Biochemist: How can a nanobody cover greasy helical side chains while also satisfying exposed, polar backbone? That is the problem posed by this site on a TonB family protein from Hymenobacter.

The target is: MQQDSMRAALFWSKTPLLKRGIGQRFERKQLIPEDNTYFSYIARMISFPVEAMRAMTEGTVTMRLTIDAAGRVVDSKLVESTIPTGAAGEASMVQQAQCVLRQVRFEPSTGGSEEVLRVSYAVN

The starting nanobody is: QVQLQESGGGLEQPGGSLRLSCATSGVTNRIESMGWYRQAPGKQRELVATFLSNGKQVYADFVEGRFTISRDNAKNTVYLQMNGLRPEDTAVYYCHAIIMIISGLEIDLYWGQGTQVTVSS

Predicted starting complex, target first:
């Protein structure tokens, strides 16, 4: 337990800082290289749960984050989940997405901001 | 573009063995896990075995110790050693890979085209 908490804290302490506006850049298909580098880094904390693999559960979890001037996430709200309620693995997917997105960090700025980010699980 | 290429399927007698292999190409992102599903006629596709990124191996209950999944870390290749084959193992076997997509936080499950395994008396 303490060892896992230390490993998670160490991982997040080394995470690159996100540039604000990443949510809009994603929607406009205008991601910059720093955005992709960050996504690749934090993706290590996300996995496809085995229960969801068995049931082929898929969907997207969308979060609204409130970011303070220092770049810390100070509030987060689930905006939408398209994962079918009660589907195998749904709880794990939603909880994982919420946990990961609450821990992202942003570059400091002159004021607070909001970002909309999502984690998607797809069966192709 | 991600491509999964299965091989090693074929016709076998009950009690026989086959070794399936699957090579992944066109991947520029991290592969989280690789494994095998199967689909028998008139049935839904079901997980057979998967090799997770943490090294854990997961098997369906119906495998009953008869199949062994293994991985060549250097080649992004997964294998399924199938022993003690039974007629009910007859199905198309699909390789799968779970891949993190670089643009955004998207985790995708990809399939190969499948390889037929037929077990008949």
């Amino acid at each position: 337990m303490q060892q896992d908490s230390m490993r998670a804290a160490l991982f997040w302490s080394k995470t690159p800082l996100l540039k604000r506006g990443i949510g809009q850049r994603f929607e406009r298909k205008q991601l910059i290289p720093e955005d992709n580098t960050y996504f690749s880094y934090i993706a290590r904390m996300i996995s496809f749960p085995v229960e969801a693999m068995r049931a082929m559960t898929e969907g997207t979890v969308t979060m609204r984050l409130t970011i303070d001037a220092a770049g810390r996430v100070v509030d987060s709200k689930l905006v939408e989940s398209t994962i079918p309620t009660g589907a195998a693995g749904e709880a794990s997917m939603v909880q994982q997405a919420q946990c990961v997105l609450r821990q992202v960090r942003f570059e400091p700025s002159t004021g607070g901001s909001e970002e909309v980010l999502r984690v998607s699980y797809a069966v192709n | 573009q991600v491509q999964l290429q299965e091989s090693g399927g074929g016709l076998e007698q009950p009690g026989g063995s086959l070794r399936l292999s699957c090579a992944t190409s066109g991947v520029t992102n991290r592969i989280e896990s690789m494994g095998w599903y199967r689909q028998a006629p008139g049935k839904q596709r079901e997980l057979v075995a998967t090799f997770l990124s943490n090294g854990k191996q997961v098997y369906a209950d119906f495998v009953e110790g008869r199949f062994t999944i293994s991985r060549d870390n250097a080649k992004n290749t997964v294998y399924l050693q199938m022993n003690g084959l039974r007629p009910e193992d007859t199905a198309v076997y699909y390789c799968h890979a779970i891949i993190m997509i670089i643009s955004g936080l998207e985790i995708d499950l990809y399939w190969g085209q499948g390889t037929q395994v037929t077990v008949s008396s």

Structural biologist: All structures and outcomes here are computed, and none is measured. Numbering runs sequentially along each chain, without an antibody scheme.

Biochemist: Does R30→I, in the binder's CDR1, weaken or strengthen its grip?

Structural biologist: Neither, the predicted grip is essentially unchanged. Arginine hydrogen-bonds to the backbone of target A43, while isoleucine finds no lasting partner, so that bond seems dispensable. The parent sequence, meaning the best so far, stays.

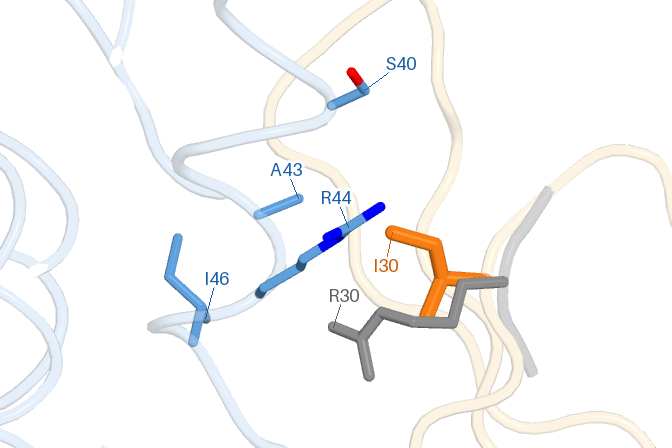
R30→I near target A43 and R44, with the old side chain gray, the new one orange and target residues blue. The close-ups each come from a single predicted structure, whose polar contacts are dashed; the text counts only contacts that most of the models share.

Biochemist: Does binding survive I98→Y in CDR3 intact?

Structural biologist: Yes, intact in the prediction, but no better, so I98 stays. Both side chains rest against target F48 and M53. The ring adds no partner, and binder W111 loses contact with target V123 and N124.

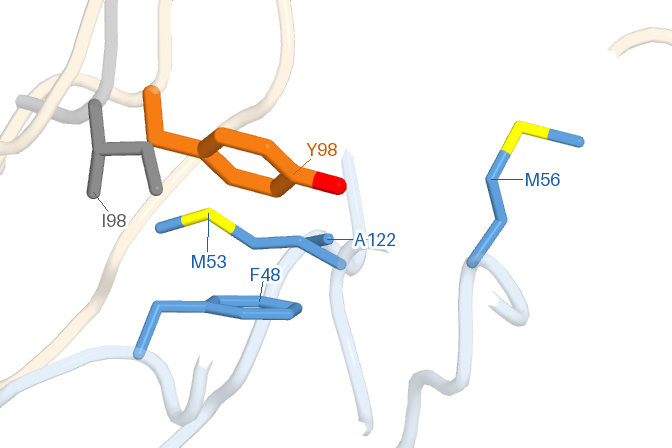
I98→Y beside target F48 and M53.

Biochemist: Describe the consequence of E32→K, in CDR1.

Structural biologist: Improvement, as modelled. Glutamate lies against target S47 and bonds to the F48 backbone; lysine instead bonds to the backbone of R44 and I46. Its ammonium group plausibly suits carbonyl oxygens exposed at the helix end. K32 enters the parent sequence.

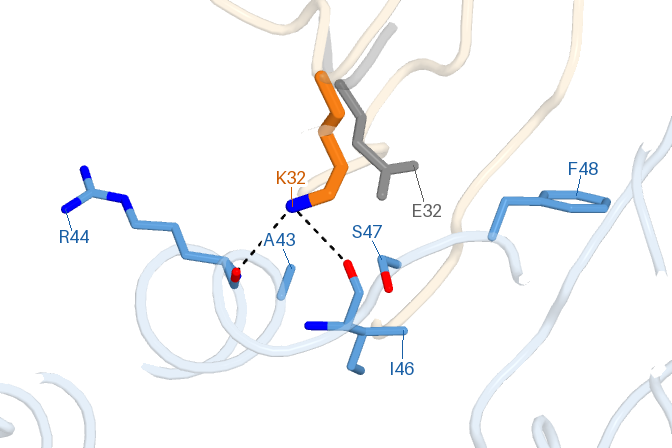
E32→K with target R44, I46, S47 and F48.

Biochemist: Will S103→A + L109→W, both in CDR3, let the binder engage more strongly?

Structural biologist: No, far less strongly, by prediction, and both are dropped. Position 103 stays peripheral. Tryptophan keeps leucine's backbone bonds to target A122 and N124 and adds packing against F48, M53, M56 and V123. Its bulk may strain the fit, but the contacts don't explain the decline, and neither change is isolated.

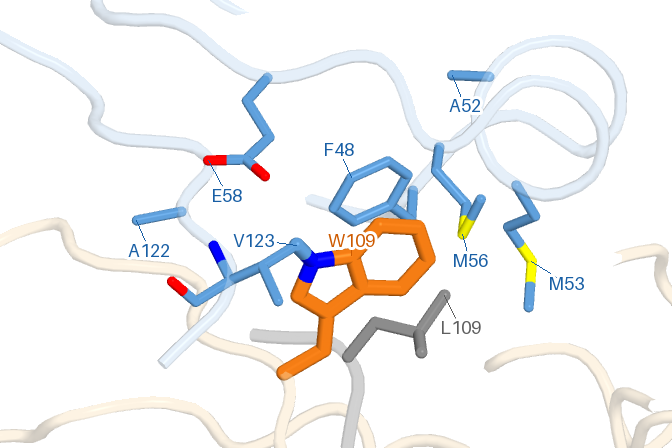
L109→W among target F48, M53, M56 and V123.

Biochemist: Does L105→S + E106→H, in the same loop, favour or disfavour binding?

Structural biologist: It disfavours computed binding, so the parent sequence stands. Leucine nestles among target F39, I42, A43, I46 and V119; serine keeps only the backbone bond to S120. Histidine touches S120 as glutamate does. Lost hydrophobic burial is the likelier cause, though histidine may contribute.

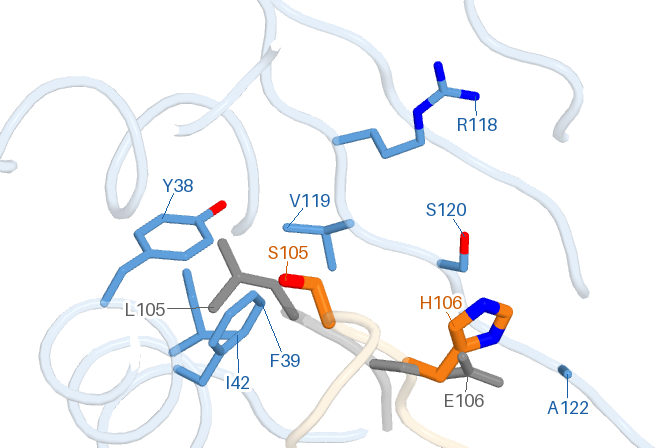
L105→S + E106→H with target F39, I42, V119 and S120.

Biochemist: What's the verdict on K32→I?

Structural biologist: Unfavourable, with much weaker predicted binding. Isoleucine's side chain cannot donate hydrogen bonds, so those to the backbone of target R44 and I46 vanish, leaving it just grazing A43 and I46. That supports the value of a donor here, and K32 stays.

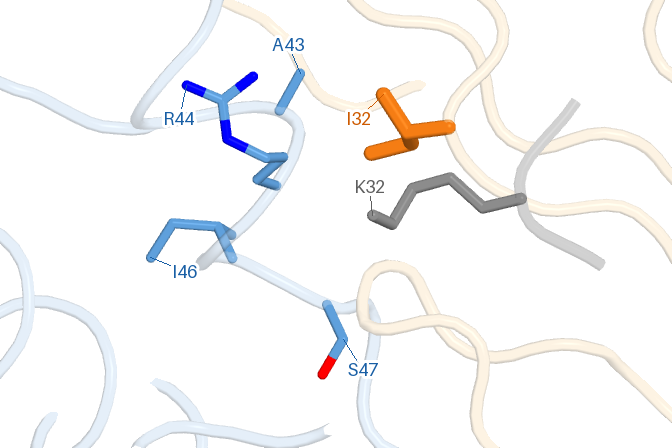
K32→I near target A43, R44 and I46.

Biochemist: Does L52→S + D108→E weaken or strengthen the grip?

Structural biologist: Neither, the modelled grip is about level, and the pair is not kept. In CDR2, serine gives up leucine's contact with target V50. In CDR3, the longer glutamate still bonds to target N124 and also reaches A122. These effects could cancel, or both be small.

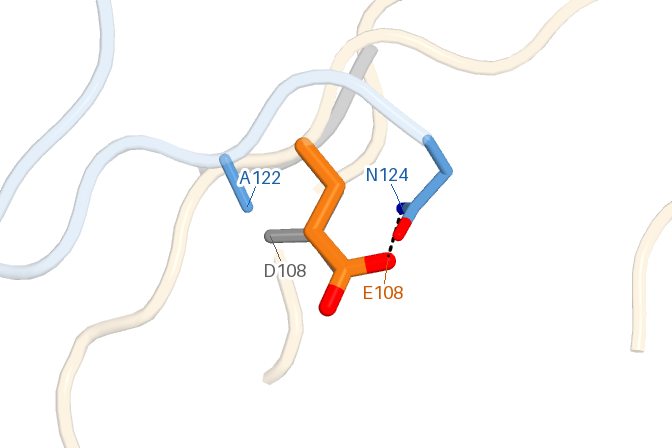
D108→E beside target A122 and N124.

Biochemist: Does binding survive S103→D intact?

Structural biologist: Yes, it is predicted to hold without improving, so serine stays. Both residues only skim target F26, N36 and F39, and a charge at this rim can probably remain hydrated.

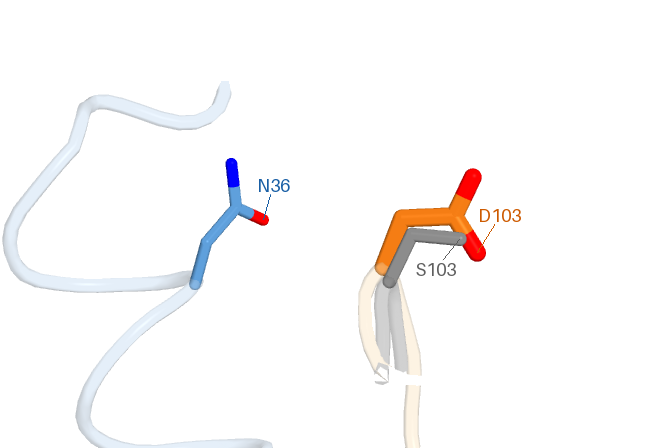
S103→D near target N36.

Biochemist: Give me a verdict on the S33→I + S103→R variant.

Structural biologist: Decline, in predicted binding, and neither is retained. In CDR1, isoleucine settles against target M53, which serine hardly reaches, while binder Y37 loses its packing there. Arginine remains marginal near target F26 and N36. Competition around M53 is possible, but so is a penalty from the arginine.

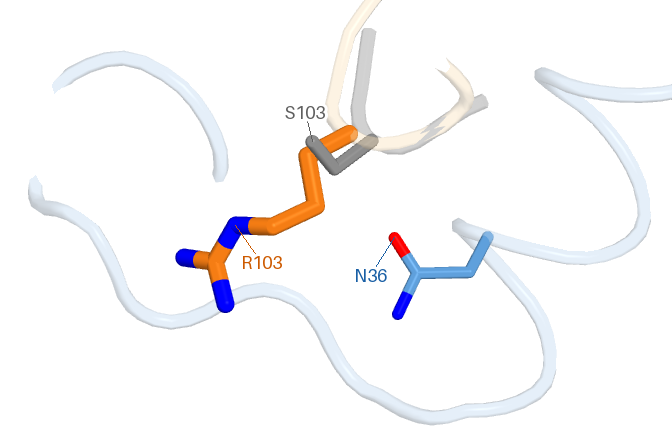
S103→R near target N36.

Biochemist: Will L52→V + I98→F make the binder engage more strongly?

Structural biologist: No, less strongly in the prediction, so the parent sequence holds. The shorter valine largely withdraws from target V50, while phenylalanine keeps isoleucine's partners, F48 and M53. Earlier variants tolerate both losing that V50 contact and having a ring at 98, so the contacts offer no clear explanation.

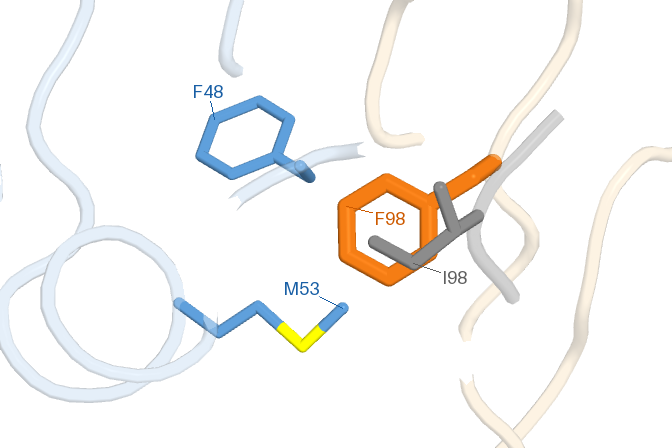
I98→F beside target F48 and M53.

Biochemist: Comment on whether I98→A favours or disfavours binding.

Structural biologist: It does neither, as computed, and I98 remains. Alanine loses target M53 and scarcely meets F48, while binder L107's position, still isoleucine here, trades target I46 for S47 and Y121. Filling the space at 98 appears optional, perhaps because neighbours adjust.

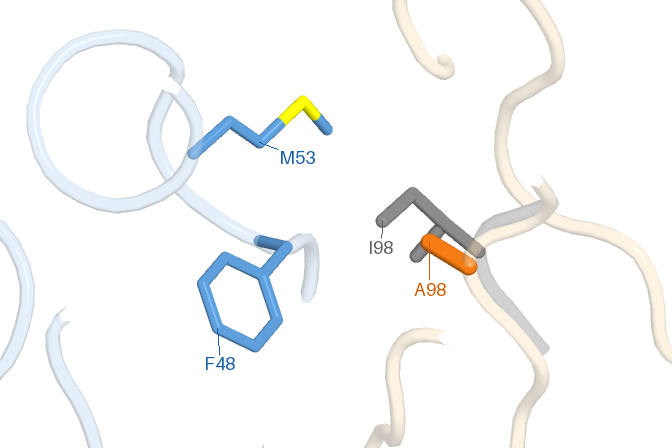
I98→A with target F48 and M53.

Biochemist: What's the verdict on L109→P?

Structural biologist: Unfavourable, with far weaker binding expected, so leucine stays. Its backbone pairs with target A122 and N124 along a strand edge. Proline touches A122, V123 and N124 but loses those bonds. Lacking an amide hydrogen and restricting the backbone, it probably disrupts the pairing.

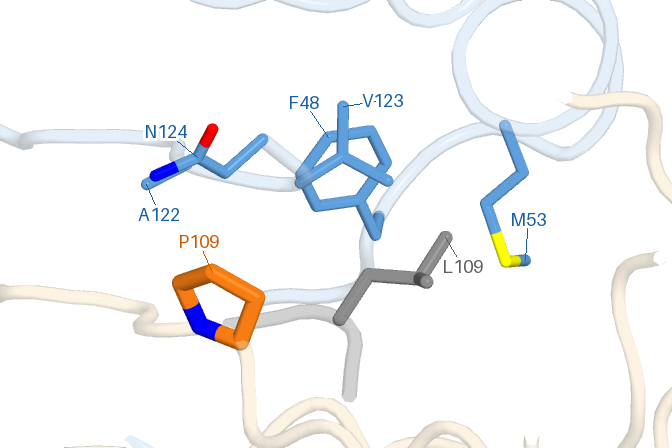
L109→P alongside target A122, V123 and N124.

Biochemist: Does I102→V + I107→L, in CDR3, weaken or strengthen the grip?

Structural biologist: It strengthens the predicted grip, and both join the parent sequence. Position 102 remains loosely associated with target N36, F39 and S40. Leucine at 107 preserves the backbone bonds to target S120 and A122 and the packing against I46 and F48, adding S47 and Y121. Branching farther from the backbone may fit better, although the credit cannot be divided.

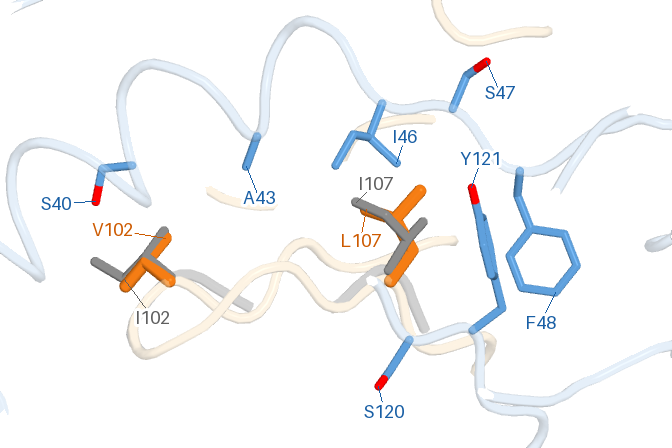
I102→V + I107→L with target S40, I46, S47, F48 and Y121.

Biochemist: Does binding survive G104→E + D108→V, also in CDR3?

Structural biologist: Yes, and it improves in the model, so both carry forward. Glutamate lies near target K29 and R118, perhaps attracted by their charge, though contact is slight. Valine exchanges aspartate's bond to target N124 for packing against A122, and its branched shape generally suits strands. Either change could be responsible.

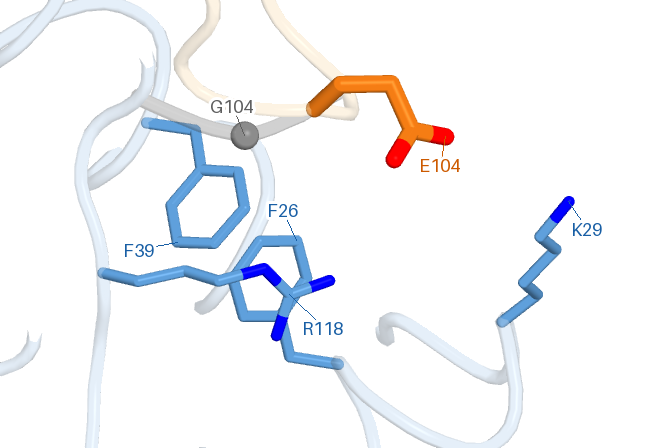
G104→E near target F26, K29 and R118.

Biochemist: And L105→Y + L107→F?

Structural biologist: Decline, a steep one by prediction, and the leucines stay. L105 fits against target F39 and I42, and L107 against I46, S47, F48 and Y121. Aromatic rings may be too large there, but this variant cannot be placed reliably on the target, so its contacts are unknown.

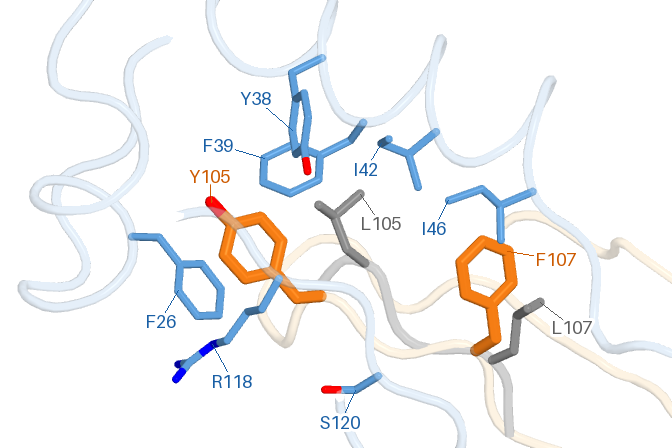
L105→Y + L107→F with target F39, I42 and I46.

Biochemist: Will M100→A + E106→K, in CDR3, give stronger engagement?

Structural biologist: No, about as strong, as modelled, and neither is adopted. Alanine mostly relinquishes methionine's contact with target A43. Lysine lies against target S120 just as glutamate does, suggesting that this contact needs no particular charge.

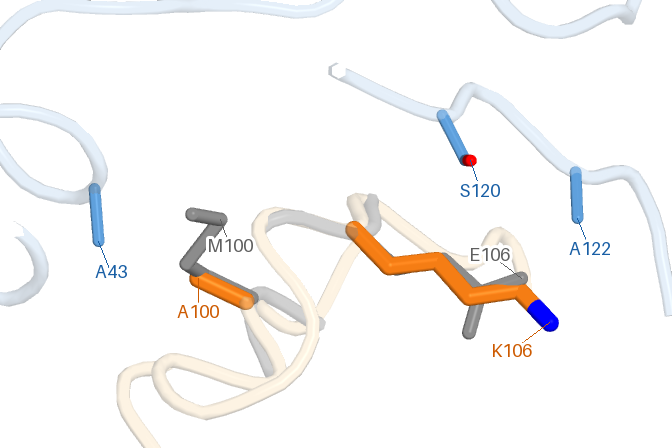
M100→A + E106→K near target A43, S120 and A122.

Biochemist: Does T50→V + L52→W, in CDR2, favour or disfavour binding?

Structural biologist: It does neither in the prediction, leaving the parent sequence unchanged. Valine meets target M53 as threonine does. Tryptophan keeps target V50 and adds M53, but binder V58 and H96 lose their respective contacts with those residues. Packing seems merely redistributed.

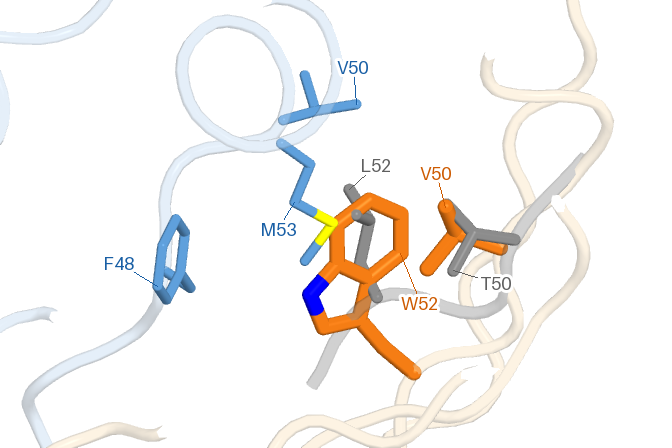
T50→V + L52→W beside target F48, V50 and M53.

Biochemist: What's the verdict on S33→T + S103→D?

Structural biologist: Neutral. Predicted binding is about the same, and neither is kept. Before and after, position 33 only brushes target M53, and 103 sits at the fringe of target F26, L31 and F39, probably too loosely for these changes to matter.

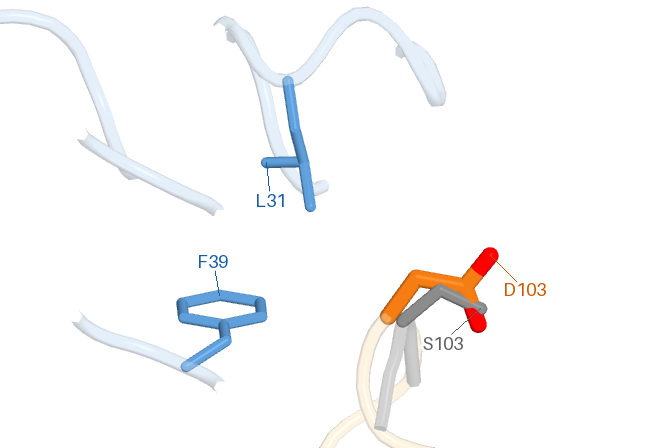
S103→D near target L31 and F39.

Biochemist: Which design comes out best overall?

Structural biologist: The one carrying E32→K + I102→V + G104→E + I107→L + D108→V. It is predicted to bind far better than the starting nanobody, with a confidently modelled interface.

Its sequence is: QVQLQESGGGLEQPGGSLRLSCATSGVTNRIKSMGWYRQAPGKQRELVATFLSNGKQVYADFVEGRFTISRDNAKNTVYLQMNGLRPEDTAVYYCHAIIMIVSELELVLYWGQGTQVTVSS

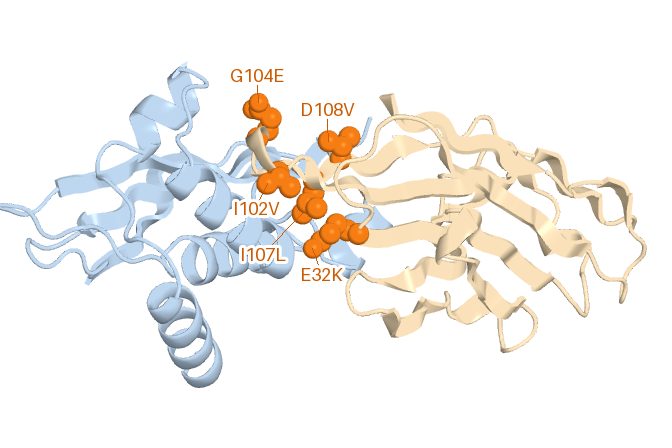
The whole final complex, with the target pale blue, the binder pale orange and side chains differing from the start as orange spheres.

Biochemist: So what does this target want from a binder?

Structural biologist: The predictions favour a CDR3 that pairs with the target's strand edge, through the backbone of binder 105, 107 and 109 and target S120, A122 and N124. They favour leucine at 105 against target F39 and I42, leucine at 107 against I46, F48 and Y121, and lysine at 32 donating hydrogen bonds to the backbone at the helix end. Glutamate at 104 with valine at 108 is also favoured, though only as a pair, as is valine at 102 with leucine at 107.

Binder positions 52, 98, 100, 103 and 106 each accept some substitutions without predicted gain, and extra packing around target M53 brings no evident reward. The predictions argue against glutamate or isoleucine at 32 and proline at 109. From paired changes, they also caution against serine at 105 and bulky aromatics at 105, 107 or 109.